# A Minibinder on Glutaredoxin: Worked Problems at the Interface

The target is a glutaredoxin from an unclassified member of the Ounavirinae; the sequence may be one domain of it.

Target sequence: MDSLIYATQKISLKGDNTMYIIYSKNGCPKCDVAKNMAKARNIPHRVKMLDVDYTIDEVFEIAGQPIRQMPYIINIGEAGTIRQVGSLEDFMKEVNN

Starting binder, 63 residues: SNLRKLTPEEKRIVMRDVLPIKPELKKLSDEEIIKVAKEIMKKHGIENVEPEIVWIFVRKVRA

Here is the predicted structure of the unmutated complex.
Amino acid sequence: MDSLIYATQKISLKGDNTMYIIYSKNGCPKCDVAKNMAKARNIPHRVKMLDVDYTIDEVFEIAGQPIRQMPYIINIGEAGTIRQVGSLEDFMKEVNN
Amino acid sequence: SNLRKLTPEEKRIVMRDVLPIKPELKKLSDEEIIKVAKEIMKKHGIENVEPEIVWIFVRKVRA
């Protein structure tokens, strides 16, 4: 199964130096799923907690619109460009492919 | 990994330099706007800012 691990690594290398930010809050089961999935799959990420690491206005500014659900997830690409990933469902879709 | 947010005052300082050139910045790519924002920050002694905070200026340019 070495080749499967290498294949997974090679696919991840498409986004070298990229990282997800998971905007989360207390009492959020979907946020826990996102964190656990990123951790289990060794996906580079940081978790930010509402009213500890960010305010709701900050995440609205980053998203460019009010967000309606938690978690809200972005990807930081090369040169600091931001890709809006979206919800847990959007995150699961792209990391499962 | 010692990245930080901007203070409210630092945000005002950067916006003061960004707003007058907003029409020109709108013509640039996101990467180019980020570079200009970082150059403005550096001019004012502002460094080590989280990329998602720098990104807010891209939003401001395009708003």
């Amino acid at each position: 199964m070495d080749s499967l691990i290498y294949a997974t690594q090679k696919i991840s290398l498409k986004g070298d130096n990229t990282m997800y930010i998971i905007y989360s809050k207390n009492g959020c089961p979907k946020c826990d799923v996102a964190k656990n999935m990123a951790k289990a799959r060794n996906i580079p990420h940081r978790v930010k907690m509402l009213d500890v690491d960010y305010t709701i206005d900050e995440v609205f500014e980053i998203a460019g619109q009010p967000i309606r659900q938690m978690p809200y997830i972005i990807n930081i690409g090369e040169a600091g460009t931001i890709r809006q990933v979206g919800s847990l469902e959007d995150f699961m879709k792209e990391v499962n492919n | 990994s010692n990245l930080r947010k901007l203070t409210p005052e630092e945000k005002r300082i950067v916006m003061r330099d960004v707003l007058p050139i907003k029409p020109e910045l709108k013509k640039l790519s996101d990467e180019e706007i980020i570079k200009v924002a970082k150059e403005i920050m550096k001019k004012h002694g502002i460094e080590n800012v989280e990329p998602e905070i720098v990104w807010i200026f891209v939003r401001k340019v395009r708003a």

Every structure and outcome here is computed, not measured: a model predicts each complex, and the modelled interfaces are compared.

## Helix 3 and the end of helix 4

Problem 1. The baseline is the starting binder. Two mutations are made together: E31→F in helix 3, where E31 rests against the target's A79, and R59→L in helix 4. The side chain of R59 hydrogen-bonds to the backbone of target I62 and A63, and also lies against target G64. Does the pair strengthen how the binder holds onto the target?

Solution. No, binding is predicted to get weaker, so the baseline stays. F31 still rests against A79, while L59 touches only target I62. Leucine cannot hydrogen-bond through its side chain, which may explain part of the loss, but the two mutations are not separated here.

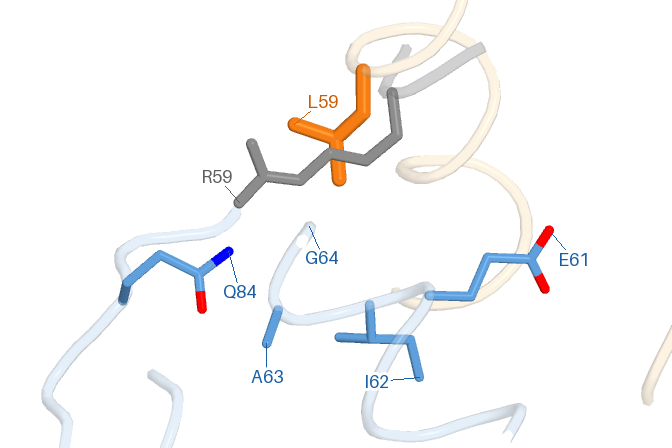
Close-up of R59→L, with the old side chain in gray, the new one in orange and target residues E61, I62, A63, G64 and Q84 in blue. The close-ups each come from a single predicted structure, whose polar contacts are dashed; the text counts only contacts that most of the models share.

Problem 2. Imagine a version of the baseline that differs only by I56→E and R59→I, both in helix 4. I56 lies against target E61 and I62; R59 has the contacts described above. How would its affinity for the target compare?

Solution. Much lower predicted affinity than the reference. The model no longer places this binder with any confidence, so no new contacts can be read. I56→E sets a negative charge where the old side chain met the target's own negative E61, a plausible source of trouble, though R59→I may share the blame.

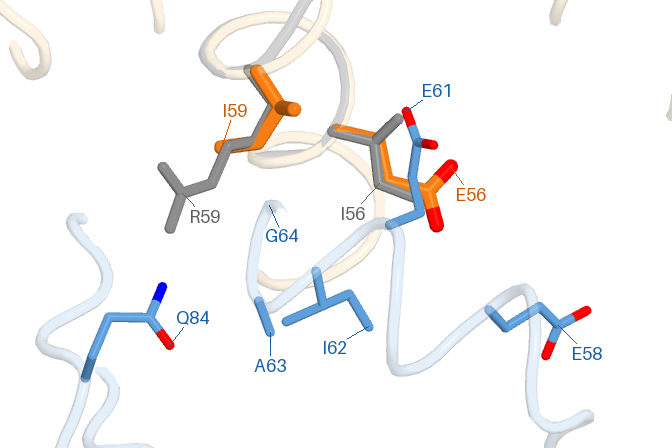
Close-up of R59→I and I56→E, with target residues E58, E61, I62, A63, G64 and Q84.

## Around target T81 and I82

Problem 3. The baseline is still the starting binder. I34 in helix 3 sits against target T81. W55 in helix 4 lies against target I62 and I82, and its side chain hydrogen-bonds to the backbone of I62. Does the combination of I34→V and W55→F make this binder stickier to the target?

Solution. No, it is predicted to be less sticky. V34 loses T81 and has only a faint contact with target A79, and F55 keeps I82 but gives up I62. Valine is shorter than isoleucine, so it may simply reach less. Which mutation costs more cannot be told from this design.

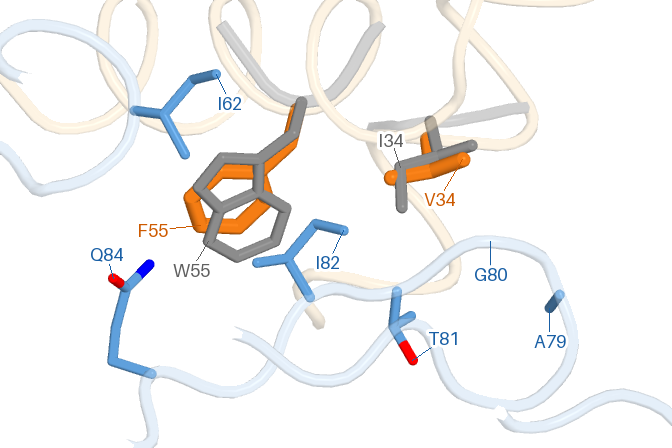
Close-up of W55→F and I34→V, with target residues I62, A79, G80, T81, I82 and Q84.

Problem 4. Now W55→Q is made alone, in the same baseline. The tryptophan's contacts are those just listed: target I62 and I82, plus the hydrogen bond to the backbone of I62. Predict the consequence for target engagement.

Solution. Probably much weaker engagement. The model finds no placement it trusts. As this is a single mutation, the predicted loss belongs to position 55. Glutamine is polar and not aromatic, so it is likely a poor partner for the nonpolar side chain of I82.

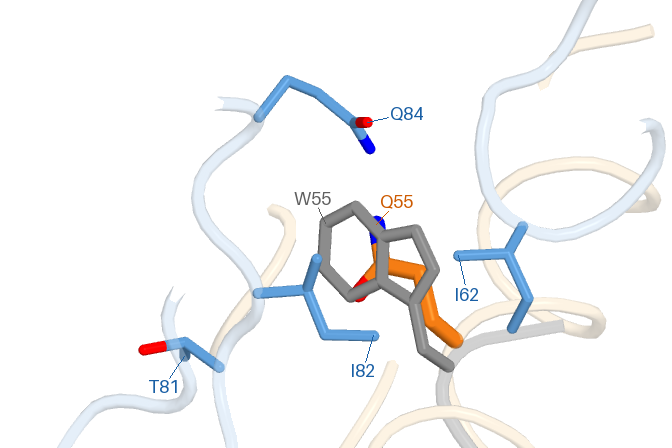
Close-up of W55→Q, with target residues I62, T81, I82 and Q84.

## The salt bridge to target K48

Problem 5. E52, in helix 4, forms a salt bridge with target K48 and also rests against target I62. The baseline is unchanged, and the only mutation is E52→M. Answer with up, down, or flat: how does this variant affect binding?

Solution. Down, and steeply, according to the prediction. The modelled complex loses its definition, and no contacts for M52 can be trusted. Methionine is nonpolar and carries no charge, so it cannot pair with K48. The loss of that charge is the likeliest reason.

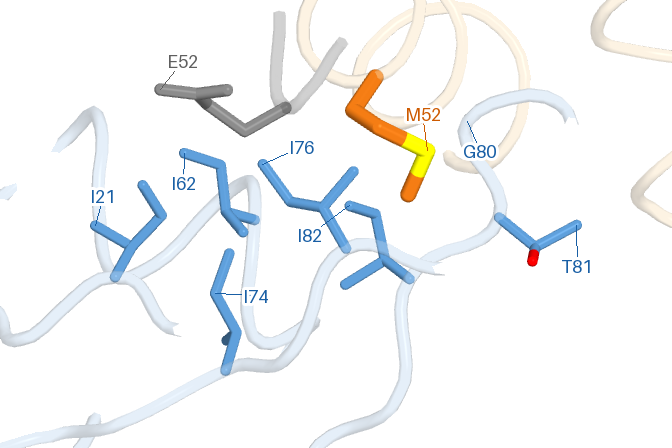
Close-up of E52→M, the variant laid onto the earlier design's pose, with target residues I21, I62, I74, I76, G80, T81 and I82.

## Helix 3 against target A79 and T81

Problem 6. Two mutations enter the same baseline: I34→W in helix 3, where I34 sits against target T81, and R59→K in helix 4, where R59 hydrogen-bonds to the backbone of target I62 and A63 and touches G64. Do they strengthen how the binder holds onto the target?

Solution. No, binding is predicted to get much weaker. Neither new side chain has a dependable position in the model. Tryptophan is far larger than isoleucine and may not fit beside T81, but this design alone cannot say whether W34 or K59 is responsible.

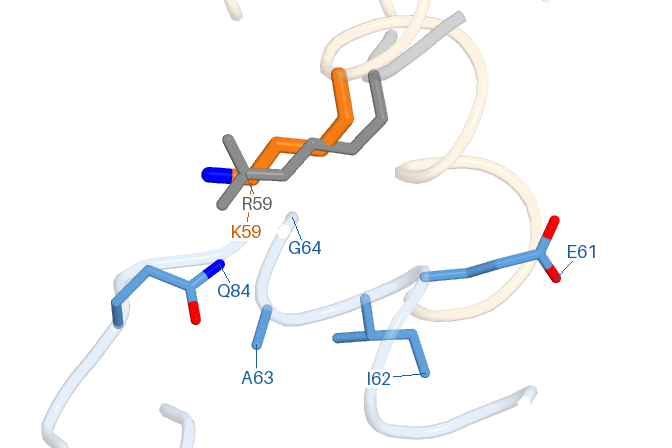
Close-up of R59→K, with target residues E61, I62, A63, G64 and Q84.

Problem 7. Imagine a version of the baseline that differs only by I34→Y, again replacing the isoleucine that sits against target T81. How would its affinity for the target compare?

Solution. Much lower predicted affinity than the reference. Once more the model commits to no pose, and this time position 34 stands alone as the cause. Tyrosine is bulkier than isoleucine and carries a polar hydroxyl, so size, polarity or both may work against it.

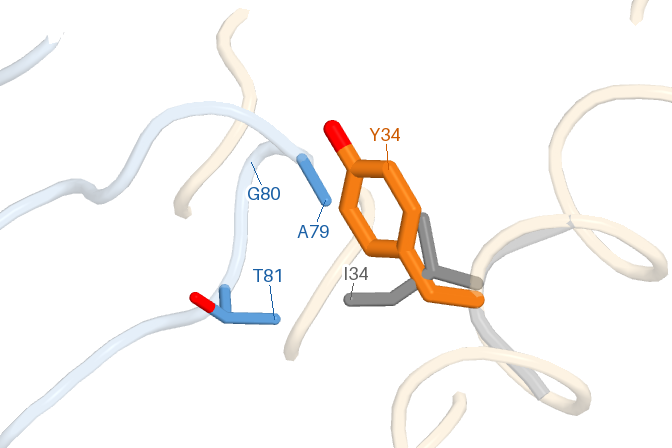
Close-up of I34→Y, with target residues A79, G80 and T81.

Problem 8. The baseline is still the starting binder. E31, in helix 3, rests against target A79; P51, at the start of helix 4, rests against target I76. Does making both E31→W and P51→E give a stickier binder?

Solution. No, it is predicted to be far less sticky, with no reliable placement of either new residue. P51→E puts a charge where a nonpolar side chain had met a nonpolar isoleucine, which may hurt. The bulk of W31 could matter as well, and nothing here separates the two.

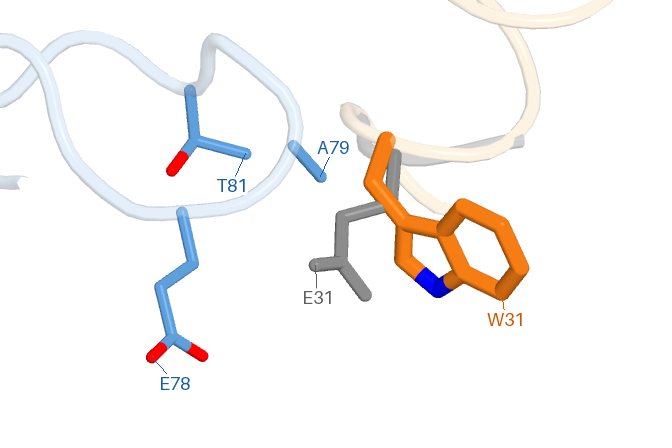
Close-up of E31→W, the variant laid onto the earlier design's pose, with target residues E78, A79 and T81.

## The I62 to G64 stretch, and helix 3 again

Problem 9. R59→K now comes alone, in the same baseline. R59 in helix 4 hydrogen-bonds to the backbone of target I62 and A63 and lies against G64. Predict the consequence for target engagement.

Solution. Probably no real change in engagement, and the baseline stays. K59 makes only faint contact with target E61, I62, A63 and G64, so the contacts alone would suggest a loss. Perhaps keeping the positive charge is enough. The result also sheds light on Problem 6: since K59 by itself is tolerated, W34 likely accounts for most of that collapse.

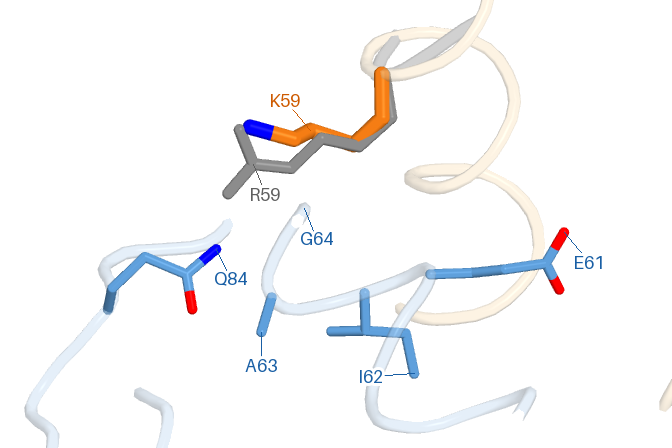
Close-up of R59→K in the single mutant, with target residues E61, I62, A63, G64 and Q84.

Problem 10. R16→K, in helix 1, changes a residue with no steady target contact. E31→V, in helix 3, changes the glutamate resting against target A79. Answer with up, down, or flat: how does the double variant affect binding?

Solution. Up, by prediction. K16 and V31 are carried forward into a new baseline. K16 still has no steady contact with the target, and V31 still rests against A79. A small nonpolar side chain plausibly suits alanine better than a charged one does, but the gain belongs to the pair.

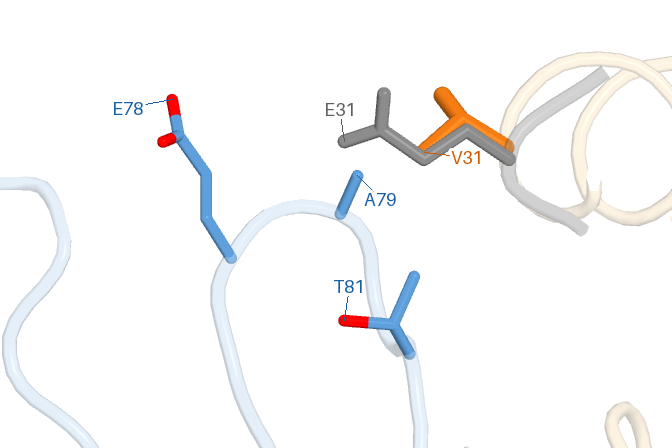
Close-up of E31→V, with target residues E78, A79 and T81.

Problem 11. The baseline now carries K16 and V31. I34 still sits against target T81, and R59 still hydrogen-bonds to the backbone of target I62 and A63 while touching G64. Does the pair I34→Q and R59→T strengthen how the binder holds on?

Solution. No, binding is predicted to get much weaker, and the baseline is kept. The model gives no settled pose. Glutamine replaces a nonpolar side chain with a polar one, and threonine removes the positive charge at 59. Either could contribute.

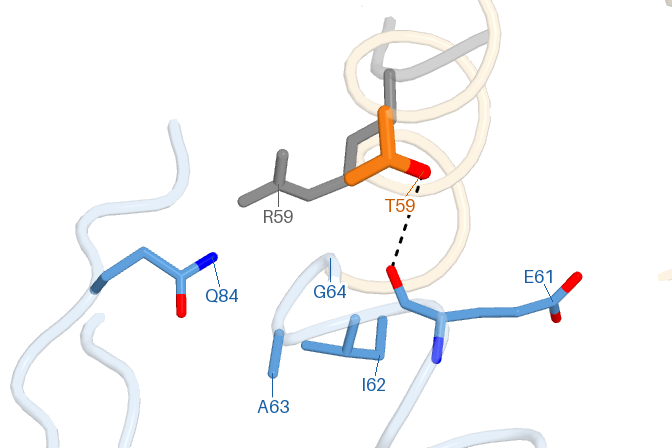
Close-up of R59→T, with target residues E61, I62, A63, G64 and Q84.

## Helix 1 and the back of helix 3

Problem 12. Imagine a version of the baseline that differs only by K11→R in helix 1 and A37→L in helix 3. Neither old residue has a steady contact with the target. How would its affinity compare?

Solution. Higher predicted affinity than the reference, so R11 and L37 join the baseline. R11 now forms a salt bridge with target E61, a natural pairing of opposite charges and a reasonable source of the gain. L37 touches nothing on the target, and its share is unknown.

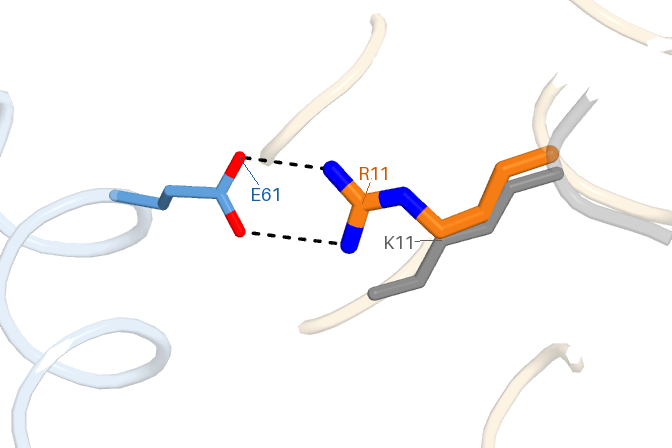
Close-up of K11→R, with target residue E61.

Problem 13. The baseline has V31 resting against target A79, and M41, also in helix 3, with no steady target contact. Does the pair V31→E and M41→F make this binder stickier?

Solution. No, it is predicted to be less sticky, and V31 and M41 remain. E31 actually touches more of the target, reaching T81 as well as A79, so contacts do not explain the loss. A charge beside alanine may be unfavorable, in keeping with Problem 10, but F41 could also play a part.

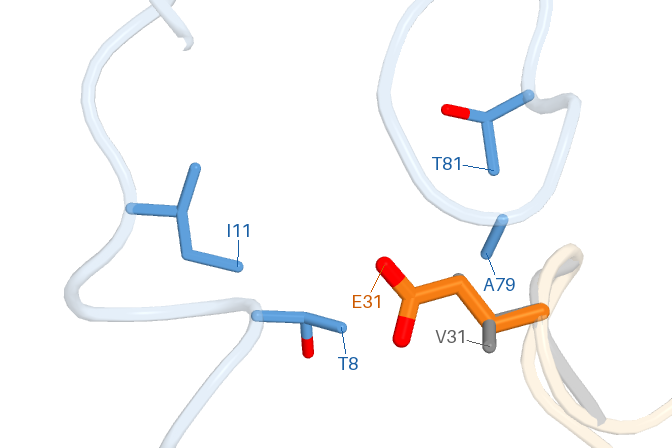
Close-up of V31→E, the old binder laid onto the new pose, with target residues T8, I11, A79 and T81.

## Helix 4 against target K48, E61 and I62

Problem 14. E52 pairs with target K48 and rests against target I62, while I56, one turn further along helix 4, lies against target E61 and I62. The mutations are E52→R and I56→Y. Predict the consequence for target engagement.

Solution. Probably much weaker engagement. No trustworthy pose emerges. E52→R replaces the partner of K48 with a side chain of the same charge as K48, so repulsion is a likely factor. The effect of Y56 cannot be singled out.

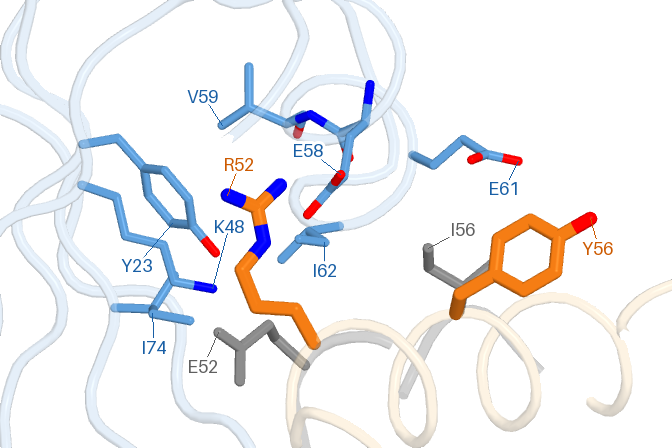
Close-up of E52→R and I56→Y, the variant laid onto the earlier design's pose, with target residues Y23, K48, E58, V59, E61, I62 and I74.

Problem 15. In the same baseline, E52→W removes the salt bridge partner of target K48, and R59→Y replaces the arginine that hydrogen-bonds to the backbone of target I62 and A63. Answer with up, down, or flat: how does this variant affect binding?

Solution. Down, by a wide margin in the prediction, with the binder's position left uncertain. Tryptophan is large and uncharged, so like methionine it cannot pair with K48. Tyrosine at 59 may add to the damage.

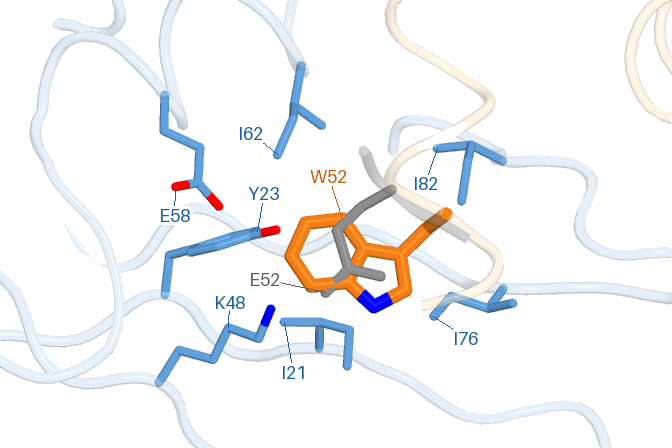
Close-up of E52→W, the variant laid onto the earlier design's pose, with target residues I21, Y23, K48, E58, I62, I76 and I82.

Problem 16. D30, in helix 3, makes slight contact with target T81. E52 has its usual salt bridge with target K48 and its contact with I62. Do D30→N and E52→D together strengthen how the binder holds onto the target?

Solution. No, binding is predicted to get weaker, though the pose survives. D52 keeps the salt bridge with K48 and the contact with I62, and adds target I21 and a hydrogen bond to target Y23. W55 also touches I62. Elsewhere, binder K5 no longer lies against target E58, and N30 touches nothing steadily. Aspartate is shorter than glutamate, which may shift the fit, but the gains and losses do not settle the matter.

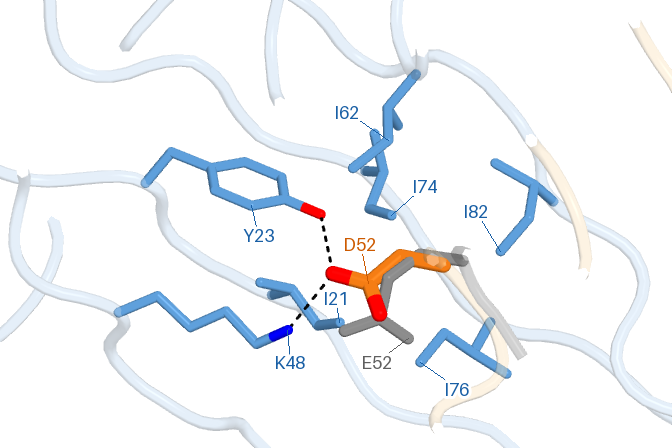
Close-up of E52→D, with target residues I21, Y23, K48, I62, I74, I76 and I82.

## The first loop and helix 2

Problem 17. Imagine a version of the baseline that differs only by N2→P, in the loop at the start of the chain, and E24→K, in helix 2. Neither residue has a steady target contact. How would its affinity compare?

Solution. Higher predicted affinity than the reference, and P2 and K24 are carried forward. Neither new residue gains a steady contact with the target, so the contacts leave this improvement unexplained.

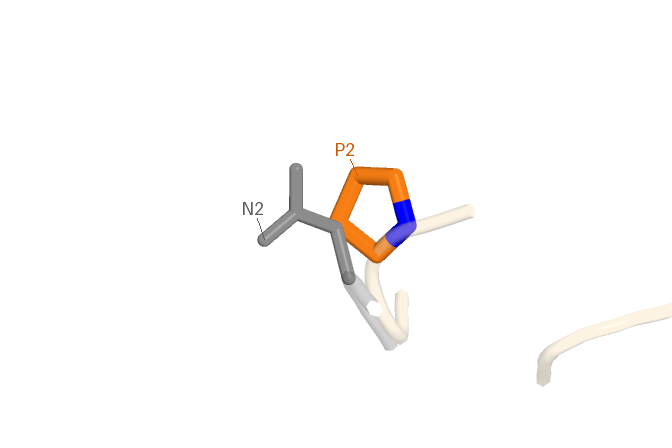
Close-up of N2→P, with no target residue close enough to be drawn.

## Position 55 beside target I82

Problem 18. In the current baseline, W55 in helix 4 lies against target I82. The only mutation is W55→F, seen earlier alongside I34→V. Does it make this binder stickier?

Solution. Yes, stickier by prediction, and F55 joins the baseline. F55 keeps I82. Nearby, binder P51 now touches target G80, while R59 adds a hydrogen bond to the backbone of target E61 and a contact with I62. Phenylalanine is smaller yet still aromatic, which may let its neighbors settle closer. The poorer result in Problem 3 may therefore reflect V34, or the different baseline.

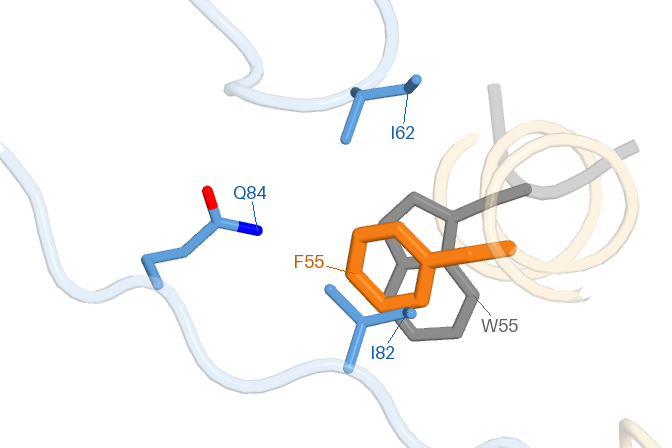
Close-up of W55→F, with target residues I62, I82 and Q84.

Problem 19. The baseline now has V31 against target A79 and F55 against target I82. The mutations are V31→A and F55→L. Predict the consequence for target engagement.

Solution. Probably much weaker engagement, so V31 and F55 stay. The model cannot place the binder confidently. Both replacements are nonpolar, so polarity is not the issue. Alanine is smaller than valine, and leucine lacks an aromatic ring; either change could matter.

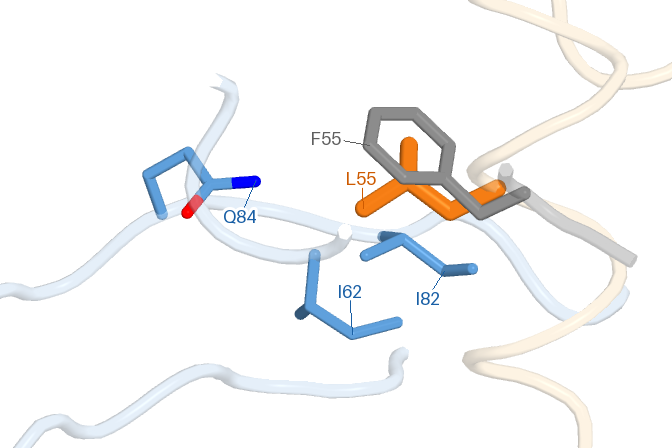
Close-up of F55→L, with target residues I62, I82 and Q84.

The best design overall is the one from Problem 18. It differs from the starting binder by N2→P, K11→R, R16→K, E24→K, E31→V, A37→L and W55→F, and its predicted binding is far better.

Final binder sequence: SPLRKLTPEERRIVMKDVLPIKPKLKKLSDVEIIKVLKEIMKKHGIENVEPEIVFIFVRKVRA

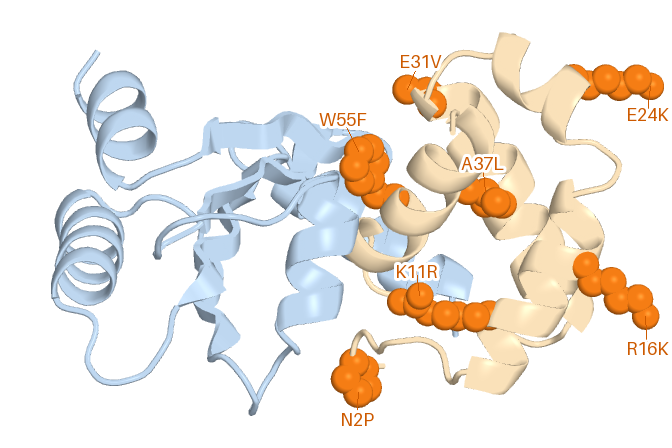
The whole final complex, with the target in pale blue, the binder in pale orange and the side chains that differ from the start as orange spheres.

## What this target wants from a binder

The predictions favor a helix 4 that meets the target with a specific side chain at each turn. Position 52 wants a negative charge for target K48. Methionine fails there on its own, arginine and tryptophan fail in company, and even aspartate, paired with D30→N, does worse than glutamate. Position 55 wants an aromatic side chain against target I82: phenylalanine is favored over tryptophan in the later baseline, glutamine is a clear mistake by prediction, and leucine fares badly alongside V31→A.

Position 34 wants a medium-sized nonpolar side chain against target T81. Isoleucine outlasts every replacement. Tyrosine alone is harmful, tryptophan very probably is, and the evidence against valine and glutamine is shared with other mutations. Position 31, beside target A79, appears to prefer valine to glutamate, phenylalanine, tryptophan or alanine, but it is never changed alone.

Position 59 tolerates lysine in place of arginine, so a positive charge there looks sensible; leucine, isoleucine, threonine and tyrosine appear only in weaker pairs. Isoleucine at 56 and proline at 51 are best left alone, again on shared evidence. An arginine at 11 can reach target E61, a promising addition whose separate value is untested.

What to avoid, then, is losing the negative charge facing K48, placing polar groups against I82, and crowding T81 with large rings. Some gains, such as N2→P with E24→K, come with no change in direct contact, a reminder that the visible interface does not explain everything the model predicts.